# Fitting a Minibinder to the Helical Face of Cmr5

A phenylalanine stands out from one helix of Cmr5, a CRISPR type III-B/RAMP module-associated protein from Thermocrinis, with small residues beside it and lysines just beyond. A 63-residue minibinder was modelled against this surface. All structures and binding outcomes described here were computed, not measured in a laboratory.

Target sequence: MRSKVQKLAQLAYECVKEVKGKEFASKYLAYARKLPSMITYNGLLTTVAFAKTKAKKEDAWRKLLEHLEKFLRKEGIKQDNKDLIEFLSEREVQEYRFITKRVLDFSQWLKRVAEGEIEDEGKAD

Starting binder: NQLEEDKEILDAGKEIYSIFKKYKLSEEIQLGMYQTLFEFIYEVEDPEIKKELLKFVNEIINR

Predicted complex (target, then binder):
Amino acid sequence: MRSKVQKLAQLAYECVKEVKGKEFASKYLAYARKLPSMITYNGLLTTVAFAKTKAKKEDAWRKLLEHLEKFLRKEGIKQDNKDLIEFLSEREVQEYRFITKRVLDFSQWLKRVAEGEIEDEGKAD
Amino acid sequence: NQLEEDKEILDAGKEIYSIFKKYKLSEEIQLGMYQTLFEFIYEVEDPEIKKELLKFVNEIINR
């Protein structure tokens, strides 16, 4: 039976593998690097709302949102087809804080794995 | 009372909504304003006012 850390790392690896080699991969890496601090300092709902605004024009943000939702489904936290902001905003505060911590942990693994798997060409957006 | 407080929060949310519509905002300011709107949504007890504030968020996202 895999530990929680092994499951987080495995899902992060699978997510980054989908992005590796794509034209938007370097932007995904840049945004994955920012994601933990955005969640920590601005909150999960804020981060998701900002990401949704950006995802209208940027494939990298769209993929990051897909990967956050995939994590929530894999954890059994989200099982419905509600919009992610609607789902999160309906949680009681204690549950929302728990979800935020879980997503923060995943985002740190996404950052680590993206840094290891995606070439950084020395240019960031 | 609580309903009057919720209505005052809704008025503040309307101001934030109008700012998003009127100005080009830096990413830092957008993050701060989204954060304020979600704090309002959690603070408000009246479910119809919560729905209206969430409607503002969705309209801002889709602007």
């Amino acid at each position: 039976m895999r530990s929680k850390v092994q499951k987080l790392a495995q899902l992060a690896y699978e997510c980054v593998k989908e992005v590796k080699g794509k034209e938007f991969a370097s932007k995904y890496l840049a945004y994955a690097r920012k994601l933990p601090s955005m969640i920590t300092y601005n909150g999960l709902l804020t981060t998701v709302a900002f990401a949704k605004t950006k995802a209208k024009k940027e494939d990298a943000w769209r993929k990051l949102l897909e990967h956050l939702e995939k994590f929530l489904r894999k954890e059994g936290i989200k099982q419905d087809n509600k919009d992610l902001i609607e789902f999160l905003s309906e949680r009681e505060v204690q549950e929302y804080r728990f979800i935020t911590k879980r997503v923060l942990d995943f985002s740190q693994w996404l950052k680590r794995v993206a840094e290891g798997e995606i070439e950084d060409e020395g240019k960031a957006d | 009372n609580q309903l009057e407080e919720d209505k005052e929060i809704l008025d503040a949310g309307k101001e934030i909504y109008s700012i998003f519509k009127k100005y080009k905002l830096s990413e830092e300011i957008q993050l701060g304003m989204y954060q304020t709107l979600f704090e309002f949504i959690y603070e408000v007890e009246d479910p119809e006012i919560k729905k209206e504030l969430l409607k503002f968020v969705n309209e801002i996202i889709n602007r």

The binder's second helix lay along target T46, A49 and F50, while its third reached toward target K52 and K56. Each candidate was made from the incumbent, the best design so far, and compared with it.

## The polar edges of the site

The first mutation was E27D. Binder E27 rested against target F50 and formed a salt bridge with target K54. Versus the starting design, this candidate was predicted to be the stronger binder, and it became the incumbent. Aspartate kept both interactions, although binder Y42 lost touch with target Y96. The shorter acid may hold its charge in place with less flexibility, but the contacts alone did not explain the gain.

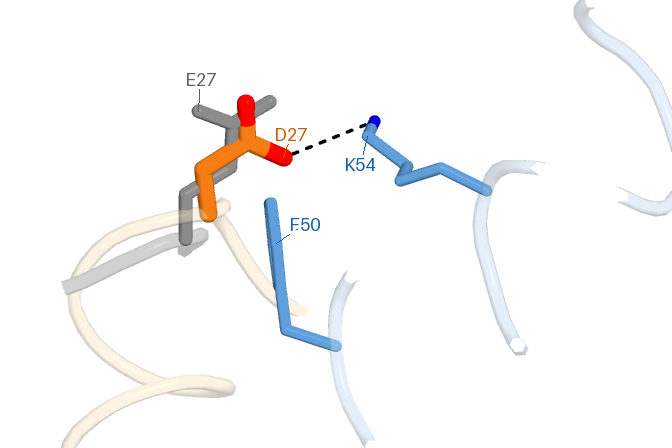
E27D beside target F50 and K54, with the old side chain gray, the new one orange and target residues blue. Dashes in these pictures mark polar contacts in a single prediction; the text counts only contacts that most of the models share.

N58Q altered a third-helix asparagine that only grazed target D83 and I85. In the model, it appeared to boost binding and was carried forward. Glutamine hydrogen-bonded to D83 and settled against I85, so its extra methylene probably supplied the reach that asparagine lacked.

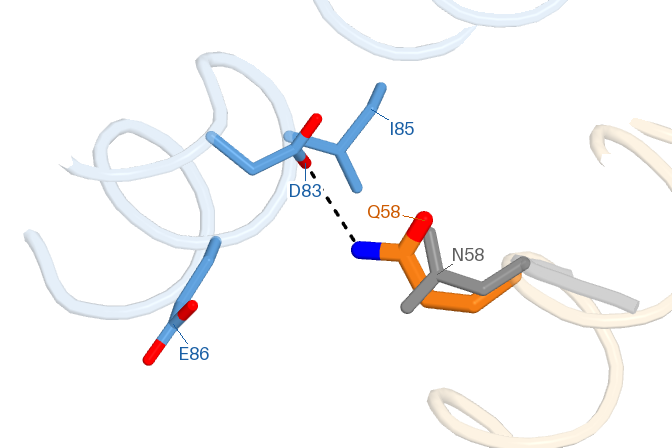
N58Q with target D83, I85 and E86.

E8K and Q30E came together. Binder E8, in the first helix, had no lasting target contact, while Q30, in the second, leaned on target F50. With both installed, predicted affinity rose sharply, and the pair joined the incumbent. K8 made no stable contact, but E30 gave target K54 a second salt bridge. That bridge was the likelier cause, although the mutations were not tested separately.

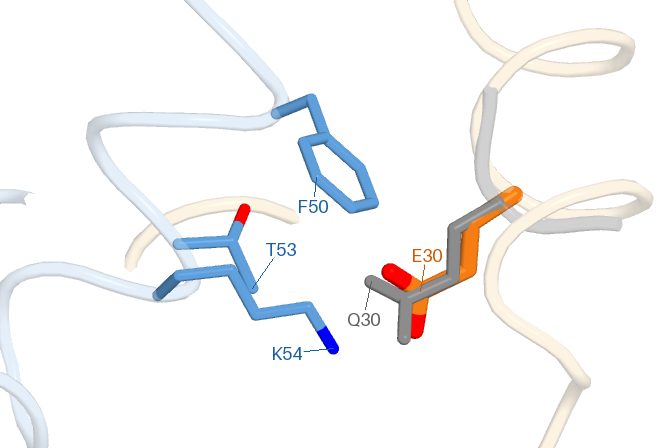
Q30E near target F50, T53 and K54.

## Positions away from the target

N1S and E43L changed the binder's amino terminus and a second-helix position, neither in steady contact with the target. In their presence, computed binding appeared essentially unaffected, and the incumbent stayed. Neither new side chain engaged the target, which probably explains the indifference, though binder I61 picked up a contact with target I85.

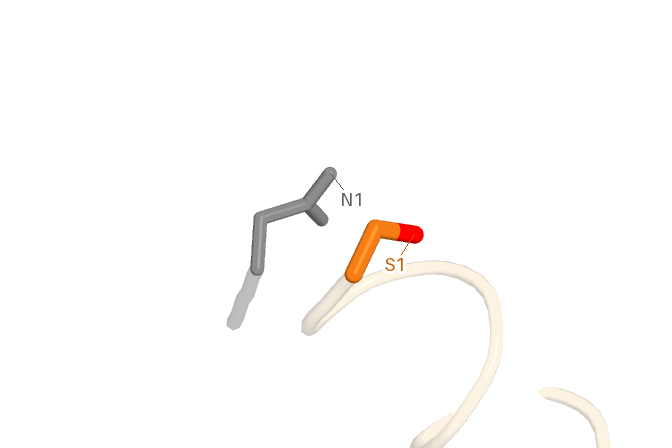
N1S, with no target residue close enough to be drawn.

## The aromatic center

Y34I and F38D replaced two rings on the second helix. Binder Y34 lay against target A49 and F50 and hydrogen-bonded to T53, while binder F38 covered target L45, T46, A49 and I85. The pair amounted to a severe downgrade in predicted binding and was discarded. The model could no longer place the binder reliably. Burying a carboxylate among largely nonpolar groups is costly, and isoleucine cannot reproduce tyrosine's hydrogen bond, so either mutation could have been responsible.

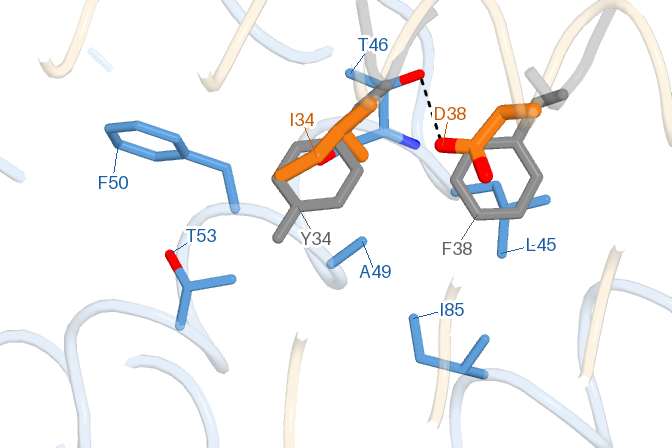
Y34I and F38D amid target L45, T46, A49, F50, T53 and I85.

## The surroundings of target K54 and K56

D27F replaced the binder aspartate that touched target F50 and paired with K54. Against the incumbent, this candidate was expected to bind far more weakly and was set aside. The ring met target M38 and F50, but the salt bridge vanished, as did the packing of binder L54 on target S89 and binder Q58 on target I85. Added nonpolar contact apparently could not repay those losses.

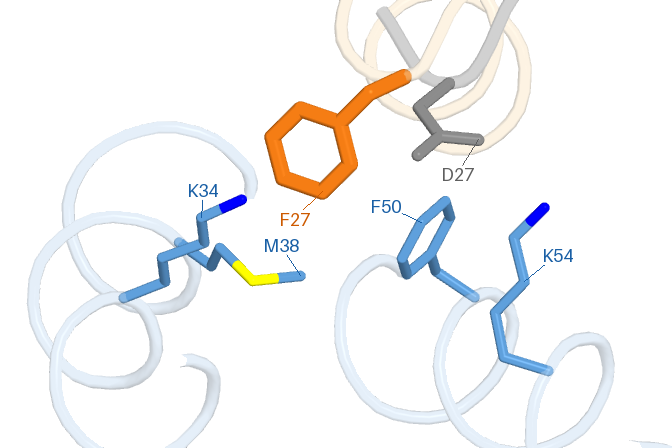
D27F among target K34, M38, F50 and K54.

E30K was combined with R63K. Binder E30 formed a salt bridge with target K54, whereas the terminal R63 only brushed target T53 and K56. According to the calculation, the pair compromised binding badly, and it was not kept. K30 found no steady partner, while K63 made a backbone hydrogen bond with K56. Reversing a charge beside K54 was a plausible liability, but this candidate could not apportion the blame.

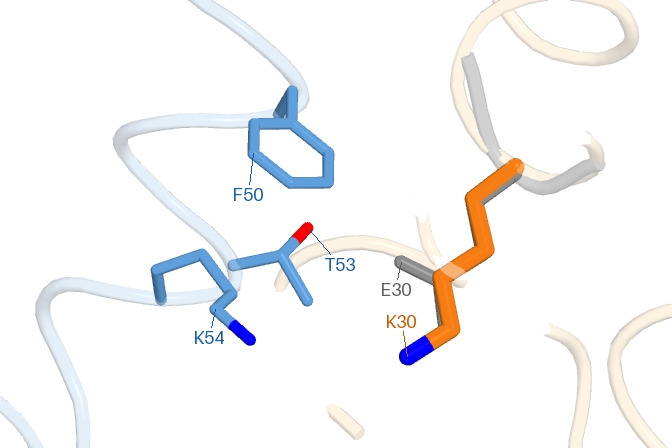
E30K beside target F50, T53 and K54.

R63K was then tried alone, again replacing the arginine that skimmed target T53 and K56. With lysine in place, predicted affinity fell steeply, so arginine remained. The backbone bond to K56 reappeared and some packing was added, but binder Y34 lost its hydrogen bond to T53. That loss may have mattered, though the contacts hardly accounted for so large an effect. The preceding result therefore could not be assigned to E30K alone.

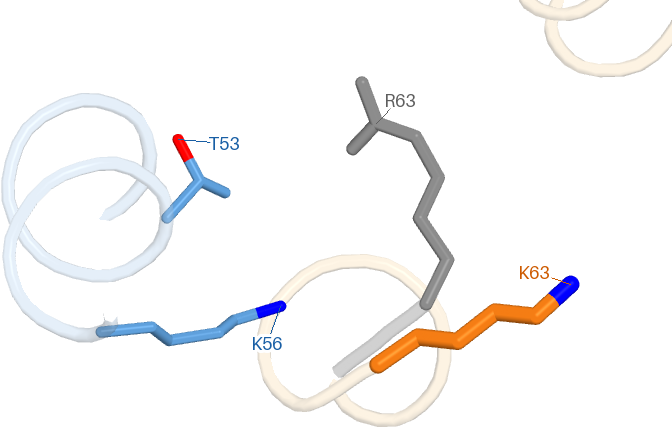
R63K near target T53 and K56.

E30H changed only the binder glutamate paired with target K54. In its presence, modelled binding appeared greatly diminished, and the incumbent stood. Histidine, usually uncharged near neutral pH, made no lasting target contact. This isolated position 30 and supported the inference that its salt bridge had contributed to the earlier gain.

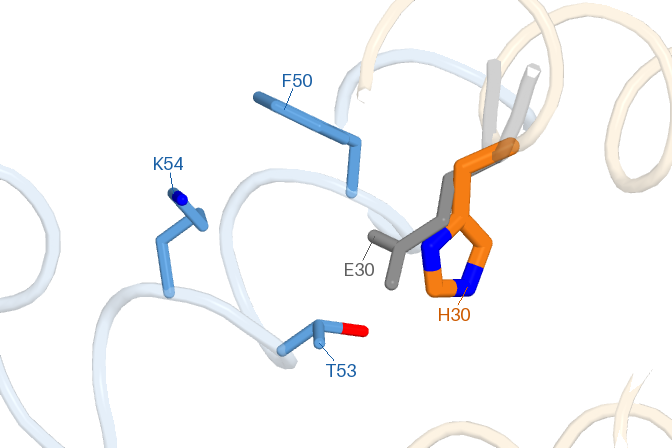
E30H with target F50, T53 and K54.

## The middle helix and the carboxyl end

Q35S and N62Q were introduced together. Binder Q35 hydrogen-bonded to target N42 and the backbone of Y41 and lay against N42 and T46; binder N62 scarcely reached target K56. The pair was a downgrade in predicted binding and was dropped. Serine hydrogen-bonded to T46 instead, Q62 made a backbone bond with K56, and binder L54 left target S89. Serine was probably too short to preserve glutamine's network, though its effect was not isolated.

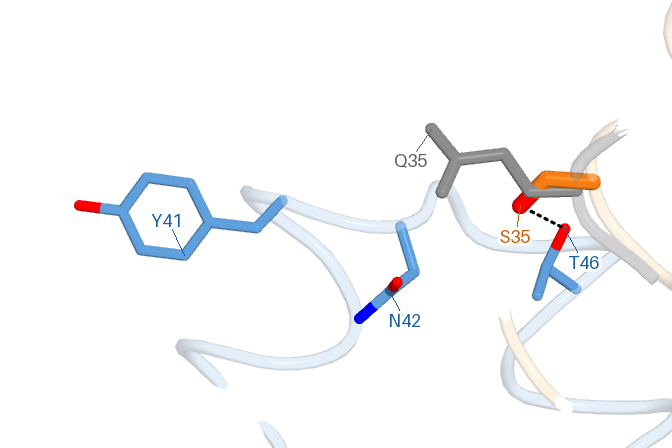
Q35S beside target Y41, N42 and T46.

I61M accompanied R63T. Binder I61 nestled against target A49 and K52 and made a backbone hydrogen bond with K56, while R63 had only glancing contacts. Relative to the incumbent, this candidate was predicted to be a much weaker binder and was rejected. No dependable binding arrangement emerged. Flexible methionine may have fitted less well than branched isoleucine, but position 63 had already proved sensitive by itself.

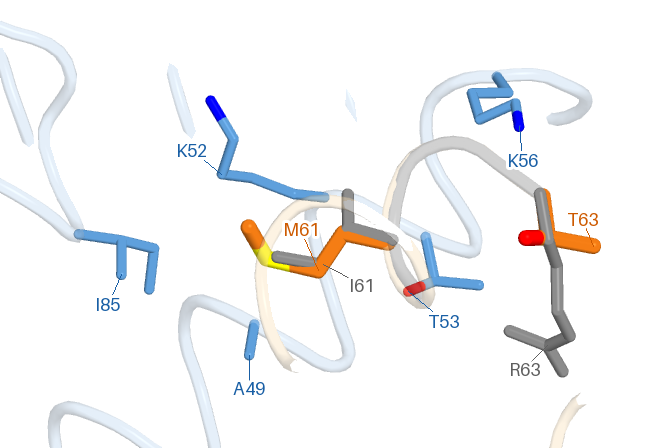
I61M and R63T near target A49, K52, T53, K56 and I85.

I61T altered just the binder isoleucine lying against target A49 and K52. In the prediction, it appeared to compromise binding severely, and isoleucine was retained. Threonine preserved the original contacts and added target I85, while binder Q58 lost its packing on that residue. A smaller, more polar side chain probably buried this patch less effectively, even with the same neighbors.

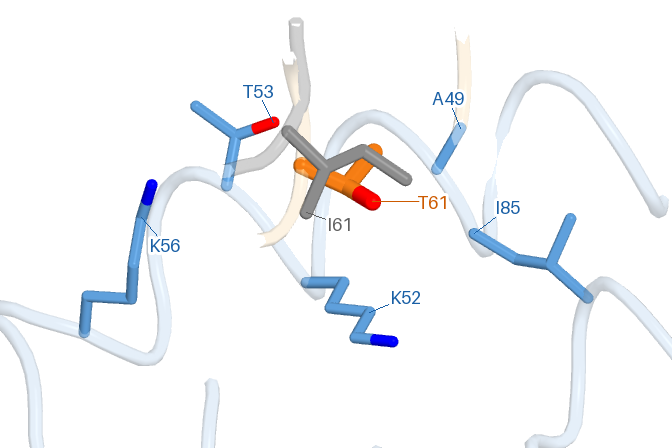
I61T among target A49, K52, T53, K56 and I85.

## The second helix from rim to center

D27R exchanged the binder aspartate that contacted target F50 and K54. Once arginine was introduced, computed affinity dropped sharply, and the mutation was discarded. Arginine still touched F50, but it forfeited the salt bridge and brought a positive charge close to target K34. Together with D27F, this suggested that touching F50 was insufficient without a negative charge.

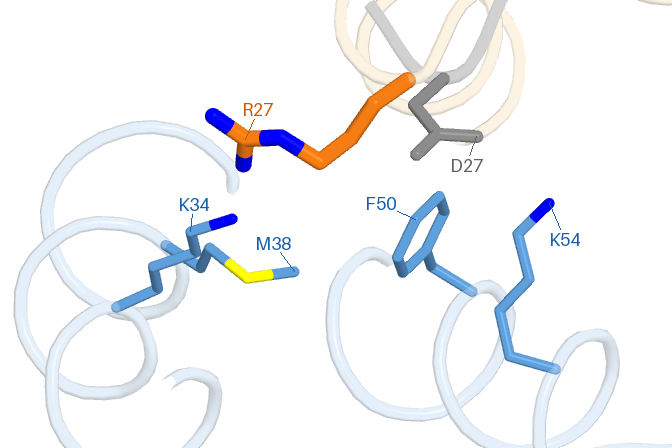
D27R with target K34, M38, F50 and K54.

Y34H and Y42K replaced two binder tyrosines. Y34 contacted target A49, F50 and T53, and Y42 rested on target V93. With both mutations present, predicted binding was much reduced, leaving the incumbent unchanged. H34 kept the packing but lacked the hydrogen bond to T53, and K42 had no stable contact. Either loss could have contributed.

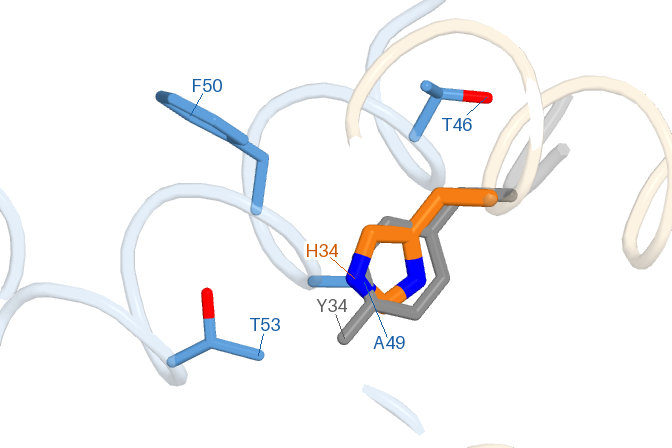
Y34H beside target T46, A49, F50 and T53.

Y34F was paired with I61E, removing the hydroxyl that bonded to target T53 and the isoleucine that lay against target A49 and K52. The model treated this as a major downgrade to binding, and it was not adopted. The binder's position became too uncertain to assign contacts. Glutamate might seem suited to the nearby lysines, but it would also put charge against the methyl group of A49. Its effect could not be separated from the missing hydroxyl.

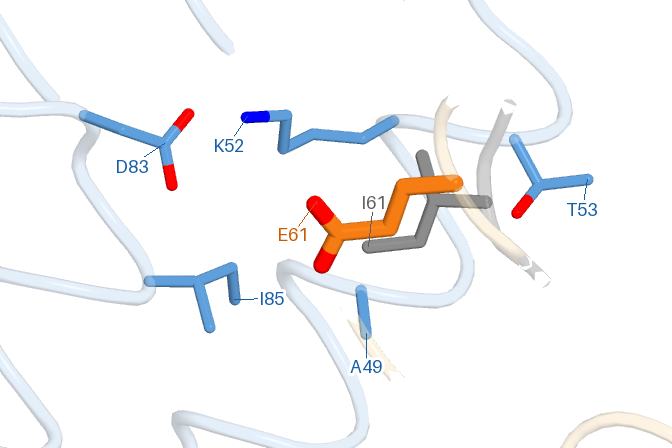
I61E near target A49, K52, T53, D83 and I85.

F38V replaced the binder ring spanning target L45, T46, A49 and I85. Compared with the incumbent, this candidate was expected to be far the weaker binder and was set aside. Valine reached only L45, and new contacts from binder Y42 did not rescue the result. Hydrophobicity alone was apparently insufficient without the bulk to fill this space.

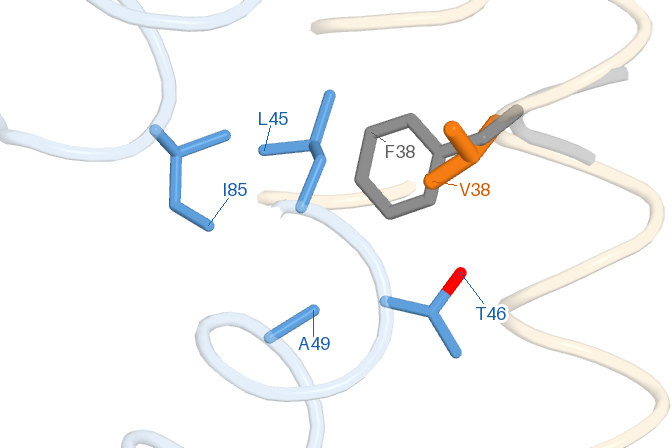
F38V amid target L45, T46, A49 and I85.

## The assembled interface

The best design overall carried E8K, E27D, Q30E and N58Q. Its interface was modelled with confidence, and its predicted binding was far better than that of the starting design.

Final binder: NQLEEDKKILDAGKEIYSIFKKYKLSDEIELGMYQTLFEFIYEVEDPEIKKELLKFVQEIINR

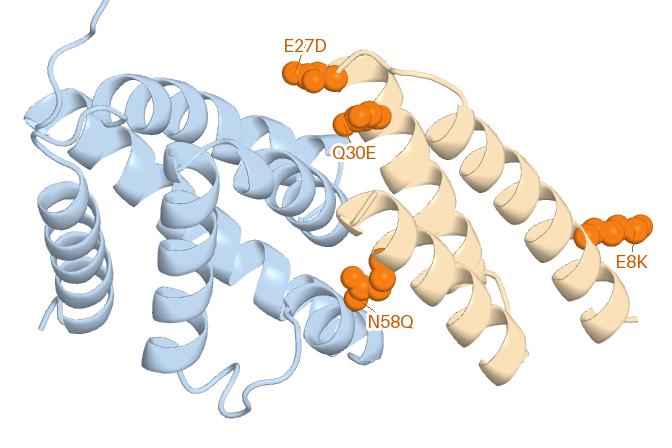
The whole final complex, with the target pale blue, the binder pale orange and the side chains that differ from the start as orange spheres.

The predictions favor a nonpolar center bordered by well-matched polar groups. Binder position 38 calls for a large hydrophobic ring over target L45, T46, A49 and I85, and position 61 for isoleucine against target A49 and K52. Target K54 is best served by two acids, aspartate at binder position 27 and glutamate at 30, while glutamine at 58 reaches target D83 and I85.

Binder Y34, Q35 and Y42 also appear worth preserving, although they were only changed alongside other residues, and binder L31 and L54 supply packing that was never directly tested. R63 is favored for reasons the contacts leave unclear. The predictions argue against removing or reversing the acidic charges near target K54, and against making binder positions 38 and 61 smaller or more polar.